The binder covers a stretch of strands and loops on a GNAT family N-acetyltransferase from Bacillaceae, along with parts of the neighboring helices. This surface mixes hydrophobic side chains, charged groups and exposed backbone.

Target sequence: MLFQIVNLFPIIAEIDGKPASISGMALFKRPPYPENPQGLEAYILNMYTLPEYRGKGLAGKLLECCIEESKQSGVKRIWLHATEAGEPLYAKMGFIKKNNEMEKFLQEGSKESTPSIQ

Starting minibinder, 64 residues: SKEEKFKEILSDIAKYVESDIKKGKSYFEGIEQSPEQSLENLKAIINGPSSNYEELQKSIRRIN

Folding the sequences together gives this model.
């Protein structure tokens, strides 16, 4: 039985003492490889900006915080699923679109209630 | 308490996401994700163990 432990680590932006935006990082561990000897990766999710703070570039600033936190934690690979509209923001931040990912949803093996992280 | 403030902030954000879901809106800064799954993720943080309280406090960043 394979078991993956995933930590969801929030980063919150405040403006004038009030919450404005949030991002989450789901931390994963995989087998080491030369570019990532510790095997630590972060997945970016929950990038939400409250209505009165939208249109001010907070997503980019918050992502910079996520990148810095990842560096301090020994994470060597950060990834996310971008919408088409979001691709220019993330490309400017150095993300590279990956075209070779394949997925298969498995539904017939279990009806158990199991937490899922995406 | 600082832990209580942190959880209060997350709860306020979760309420906004929940309101967006009820209004049929979705706004997630160019990231492909389910609004319902995002709400579940926030609730998991709010209700989960706070074994590293000081690490959670480092998650708050002041901008401008």
């Amino acid at each position: 039985m394979l078991f993956q432990i995933v930590n969801l680590f929030p980063i919150i932006a405040e403006i004038d003492g009030k919450p404005a935006s949030i991002s989450g990082m789901a931390l994963f561990k995989r087998p080491p490889y030369p570019e990532n000897p510790q095997g630590l990766e972060a997945y970016i999710l929950n990038m939400y900006t409250l209505p009165e703070y939208r249109g001010k570039g907070l997503a980019g600033k918050l992502l910079e915080c996520c990148i810095e936190e990842s560096k301090q934690s020994g994470v060597k690979r950060i990834w996310l699923h971008a919408t088409e509209a979001g691709e220019p923001l993330y490309a400017k931040m150095g993300f590279i679109k990956k075209n070779n990912e394949m997925e298969k949803f498995l539904q017939e093996g279990s009806k158990e209630s199991t937490p899922s992280i995406q | 308490s600082k832990e209580e403030k942190f959880k209060e902030i997350l709860s306020d954000i979760a309420k906004y996401v929940e309101s967006d879901i009820k209004k049929g809106k979705s706004y997630f800064e160019g990231i492909e994700q389910s609004p319902e799954q995002s709400l579940e993720n926030l609730k998991a943080i709010i209700n989960g163990p706070s074994s590293n309280y000081e690490e959670l406090q480092k998650s708050i960043r002041r901008i401008n």

Every structure here, and every gain, loss or tie, is computed rather than measured. Each variant is built on the parent, the best design so far. Changes are always in the binder, and the residues they touch belong to the target.

## Variant 1

Binder I31 touches target M47 and Y90, I60 touches E14, and R61 forms a salt bridge with E69. What do I31S, I60Y and R61F do together?

The predicted effect is negative, and the binder cannot be placed reliably. Losing a hydrophobic contact or the charge pair may be responsible.

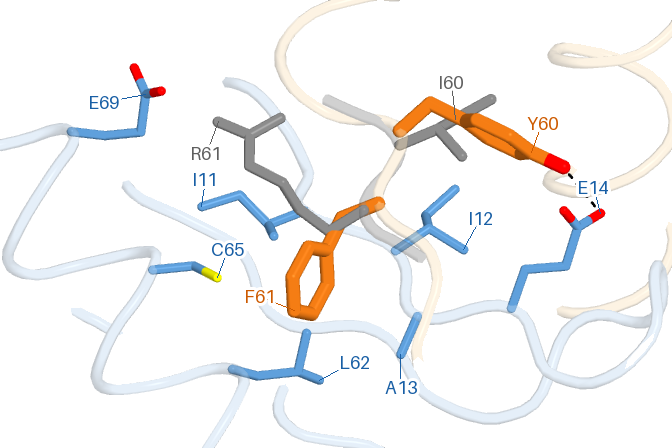
R61F and I60Y near target I12, E14 and E69, with old side chains gray, new ones orange and target residues blue. Only one of the repeated predictions is pictured each time, with dashes for its possible hydrogen bonds; the text follows the consensus of the predictions, so the two can differ.

## Variant 2

Binder S38 hydrogen-bonds to target N46, and I60 rests against E14. How does S38M with I60Y fare?

This variant is expected to be a stronger binder and becomes the parent. M38 lies against N46 and Y48, while Y60 reaches I12 and hydrogen-bonds to E14. Either change could help by covering more surface.

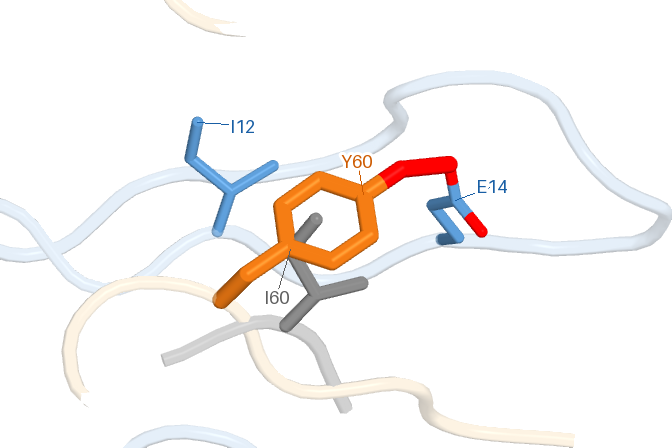
I60Y beside target I12 and E14.

## Variant 3

Binder I45 touches target P10, K58 grazes F9, and S59 pairs its backbone with I12. What follows from I45L, K58R and S59M?

The set is predicted to be beneficial and is carried forward. L45 contacts L8 and P10, R58 and M59 both meet F9, and R58 forms a salt bridge with E69. Fuller hydrophobic coverage and the added charge pair may both contribute.

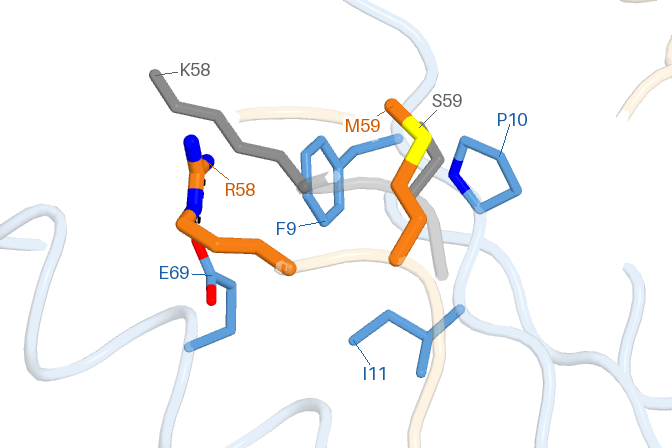
S59M and K58R near target F9, P10 and E69.

## Variant 4

Binder Y16 covers target Y48, L50 and P51, E32 meets H81, L42 skims I22, and I63 pairs its backbone with E14. What about Y16F, E32A, L42M and I63V?

A weaker binder is expected. F16 and A32 keep their partners, but V63 loses its backbone bond, as does binder M59 with target I12. Looser strand pairing is a plausible cause.

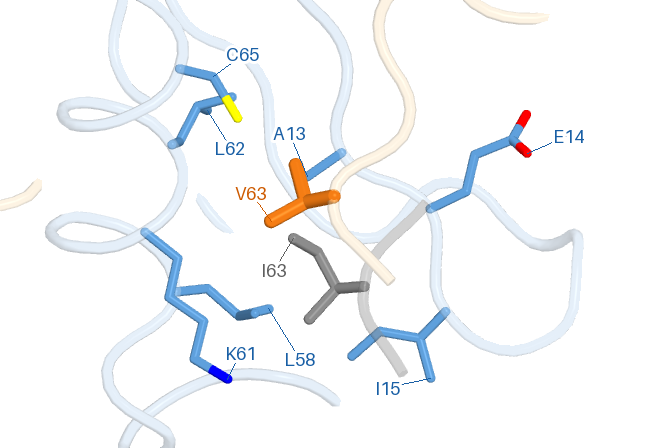
I63V near target A13, E14 and K61.

## Variant 5

Binder E29 hydrogen-bonds to target T49, E55 grazes F9, and R61 bonds to I12, E14 and E69. How do E29L, E55L and R61L compare?

Together they are predicted to be deleterious. L55 settles against F9, but L29 loses the T49 bond, and L61 loses the I12 and E69 bonds. Added hydrophobic contact apparently cannot replace these polar interactions.

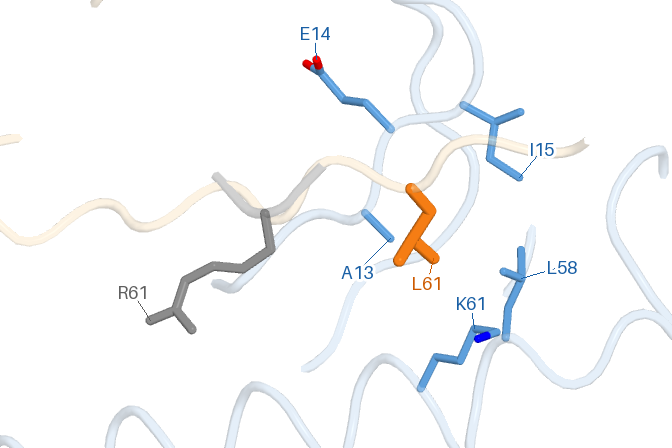
R61L near target A13, E14 and K61, with the old binder laid onto the new pose.

## Variant 6

Binder L10 skims target I12 and I22, Y60 covers I12 and E14, R61 pairs with E69, and R62 grazes E14. What comes of L10H, Y60L, R61Q and R62N?

The variant is expected to be a weaker binder. Q61 keeps the backbone bonds without the salt bridge, and H10 brings a polar ring against hydrophobic P10, I12 and I22. Either could be costly.

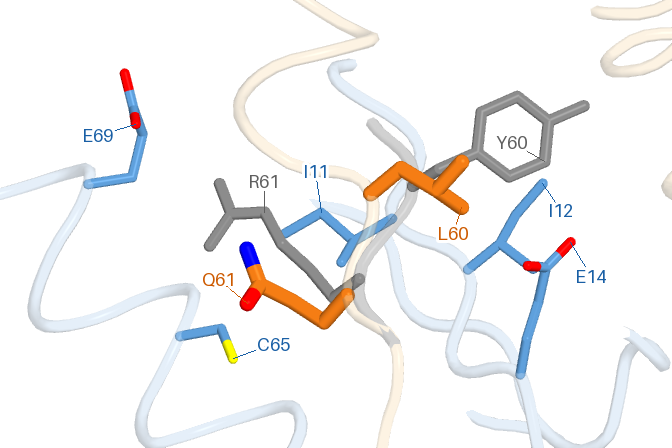
R61Q and Y60L near target I12, E14 and E69.

## Variant 7

Binder E29 sits against target M47 and A59 and hydrogen-bonds to T49. Does the shorter side chain of E29D matter?

The change is predicted to be neutral, so the parent stays. D29 still bonds to T49 and touches M47 and A59, suggesting that either carboxylate fits.

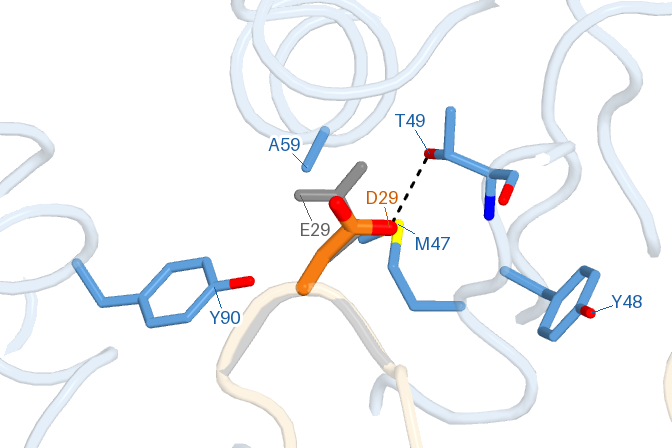
E29D near target M47, T49 and A59.

## Variant 8

Binder Y60 lies across target I12 and E14. What happens when Y60I restores the starting residue?

The predicted effect is positive, and the change is kept. I60 touches only E14, so the contacts do not explain the gain. The result suggests that S38M supplied the benefit in variant 2, although the surrounding sequence has since changed.

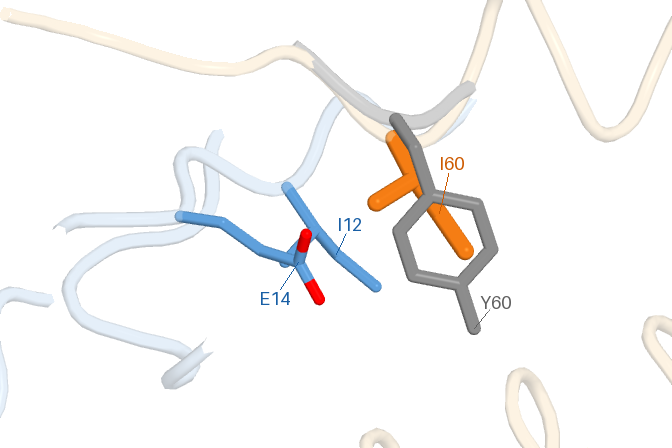
Y60I beside target I12 and E14.

## Variant 9

Binder Y16 spans target Y48, L50 and P51. What does Y16M do?

Essentially no change is predicted, and tyrosine stays. M16 gives up L50 but keeps Y48 and P51, so a flexible hydrophobic chain seems able to replace the ring.

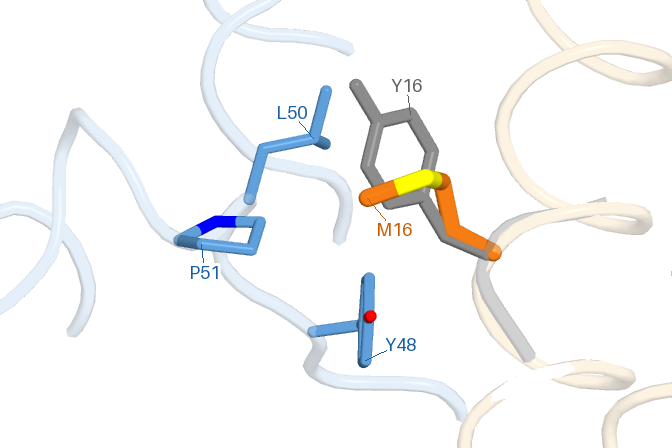
Y16M near target Y48, L50 and P51.

## Variant 10

Binder I9 touches target I12 and P19, while D20 hydrogen-bonds to Y48 and Q33 to N46. How do I9V, D20Y and Q33Y fare?

A much weaker binder is expected, with no dependable placement on the target. The bulky tyrosines may disrupt hydrogen bonds made by smaller residues, though no single change is isolated.

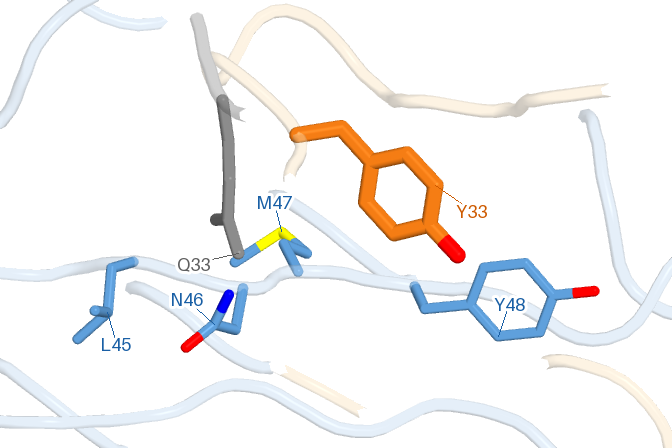
Q33Y near target N46, M47 and Y48.

## Variant 11

Binder Y16 covers target Y48, L50 and P51, R61 pairs with E69, and both R61 and I63 bond to the E14 backbone. What results from Y16R, R61D and I63M?

The predicted effect is strongly negative. R16 gains a salt bridge with E52, but D61 has no lasting contact and M63 shifts to I11. Aspartate near acidic E69 may be repelled, helping to undo the strand pairing.

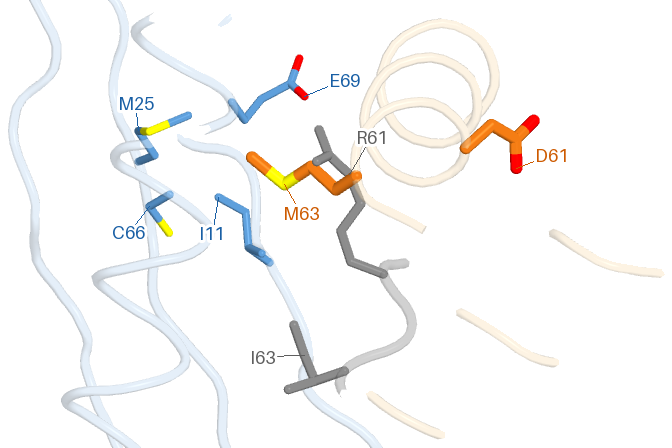
I63M and R61D near target I11 and E69, with the old binder laid onto the new pose.

## Variant 12

Binder E29, G30 and Q33 hydrogen-bond to target T49, T83 and N46 respectively, and R62 grazes E14. What about E29Y, G30L, Q33N and R62Y?

The combination is predicted to be highly deleterious. L30 keeps its T83 bonds and reaches A85 and G86, but Y29 merely brushes T83, and N33 touches N46 without bonding. The lost hydrogen bonds probably outweigh the new contacts.

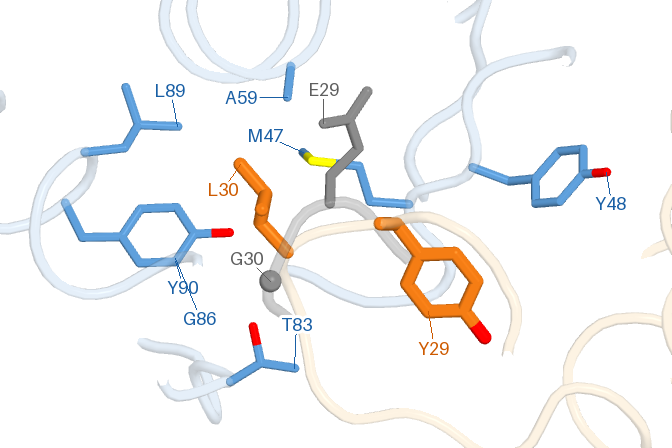
G30L and E29Y near target M47, T83 and Y90.

## Variant 13

Binder D20 hydrogen-bonds to target Y48, F28 leans on the same residue, and E29 bonds to T49. What do D20V, F28L and E29R bring?

This variant is expected to be a far weaker binder, and its position is uncertain. Removing both hydrogen-bonding carboxylates is a possible reason.

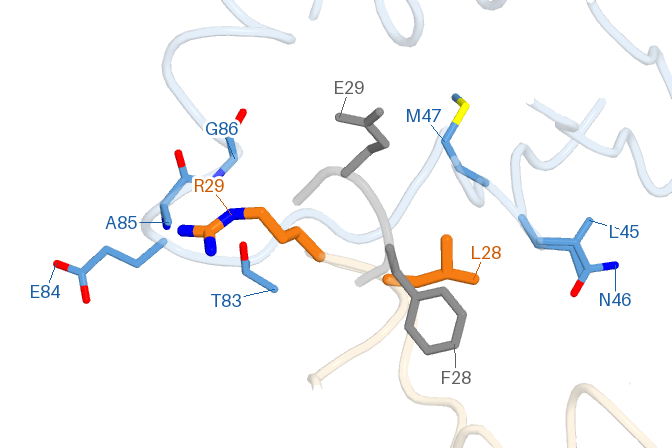
E29R and F28L near target M47 and T83, with the variant laid onto the earlier design's pose.

## Variant 14

Binder I9 touches target I12 and P19, D20 bonds to Y48, E32 pairs its backbone with H81, and S51 has no regular partner. How do I9L, D20E, E32K and S51F perform?

They are predicted to be beneficial, and all enter the parent. L9 adds K18, and E20 keeps the Y48 bond while forming a salt bridge with R54. K32 preserves the backbone bond, and F51 only brushes L8. Glutamate's longer reach may help, but the credit cannot be divided.

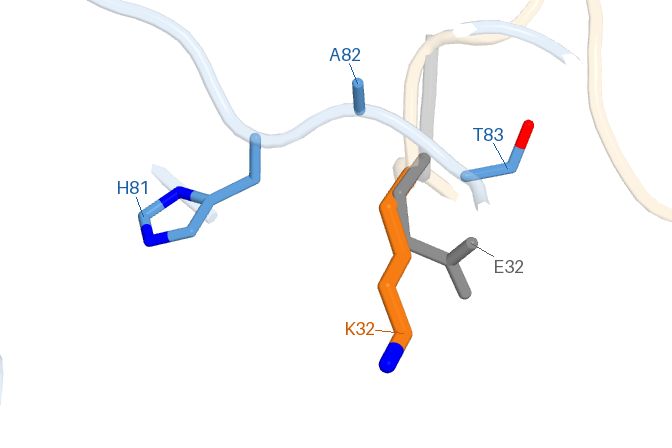
E32K near target H81, A82 and T83.

## Variant 15

Binder F51 and R62 make only glancing contact with target L8 and E14 respectively. Do F51M and R62H matter?

A large negative effect is predicted. M51 has no persistent partner, and H62 gains a hydrogen bond to E14. Some contacts fade elsewhere, including binder I31 with target L80, but this hardly explains the size of the loss.

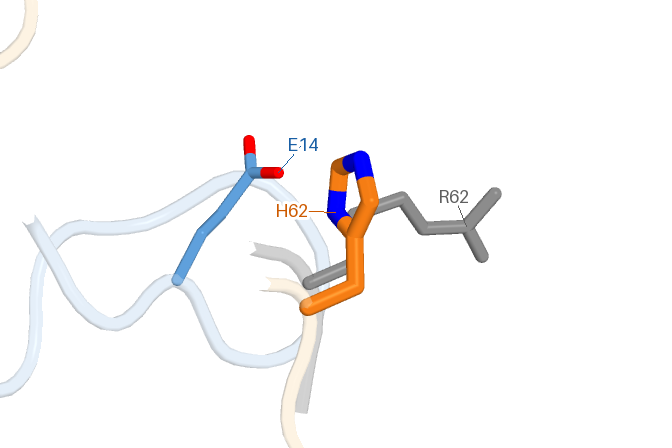
R62H beside target E14.

## Variant 16

Binder I31 nestles among target M47, L80 and Y90. What is the effect of I31V?

It is predicted to be neutral and is not kept. V31 retains only M47, which suggests that the extra reach of isoleucine adds little.

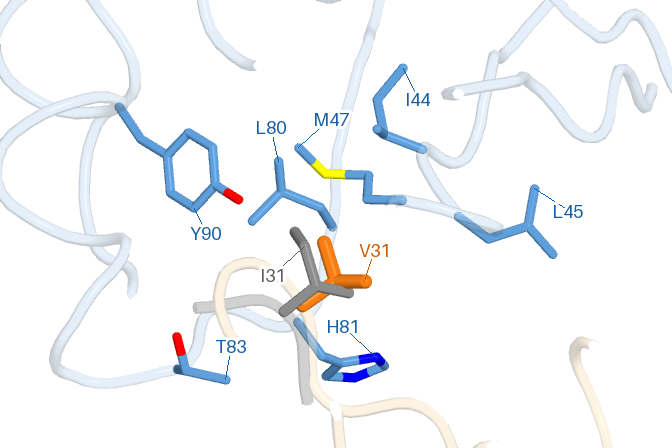
I31V near target M47, L80 and Y90.

## Variant 17

Binder F28 rests against target Y48. How does F28N fare?

Binding is expected to be about the same, and the parent stays. N28 leaves Y48, but binder Y27 now contacts target Y48, T49 and R54, possibly compensating.

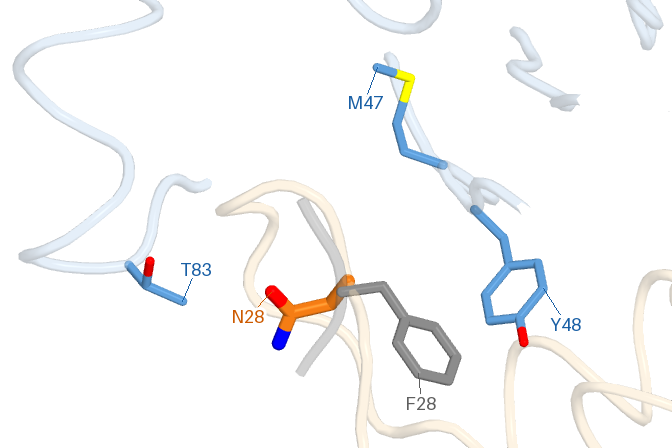
F28N near target M47, Y48 and T83.

## Variant 18

Binder I13 touches target I12, P19 and I22, L45 touches L8 and P10, and R62 grazes E14. What follows from I13A, L45Y and R62E?

These changes are predicted to be strongly deleterious. A13 contacts only Y48, Y45 trades L8 for F9, and E62 sits near acidic E14 and D16. Lost hydrophobic contact and charge repulsion may outweigh the new bonds from E62 to the target backbone.

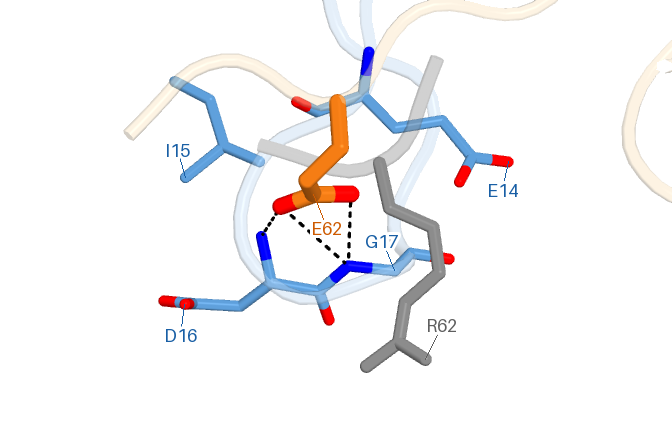
R62E near target E14, D16 and G17.

## The resulting design

Variant 14 is the best overall and is expected to be a much stronger binder than the start. It carries I9L, D20E, E32K, S38M, I45L, S51F, K58R and S59M.

Its sequence: SKEEKFKELLSDIAKYVESEIKKGKSYFEGIKQSPEQMLENLKALINGPSFNYEELQRMIRRIN

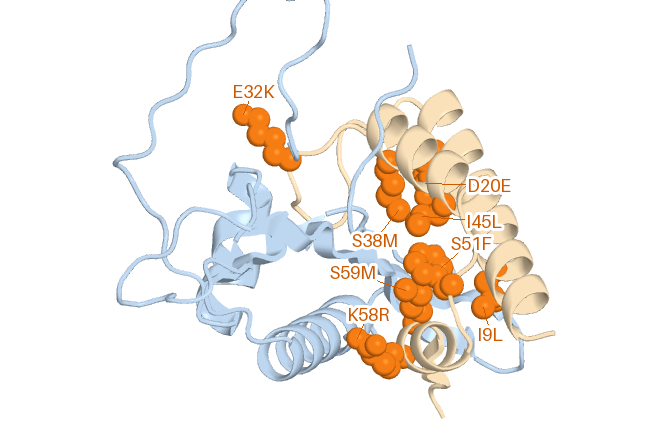
The final complex, with the target pale blue, the binder pale orange and side chains that differ from the start as orange spheres.

The predictions favor hydrophobic side chains at binder positions 9, 10, 13, 45 and 59, covering the target patch around F9, P10, I12 and P19. Near target Y48, they favor methionine at 38, tyrosine or methionine at 16, and a glutamate at 20 that reaches target R54.

They also favor specific polar links: either acidic residue at 29 for target T49, glutamine at 33 for target N46, and arginines at 58 and 61 for target E69. The backbone at 59, 61 and 63 is best kept paired with target I12 and E14.

Binder position 28 tolerates asparagine and 31 tolerates valine, whereas F51 and R62 are safer retained despite their sparse contacts. Judging from combined changes, the predictions disfavor removing the positive charge at 61 or the carboxylate at 29, crowding 20 and 33 with aromatic rings, and placing an acid beside target E14 and D16.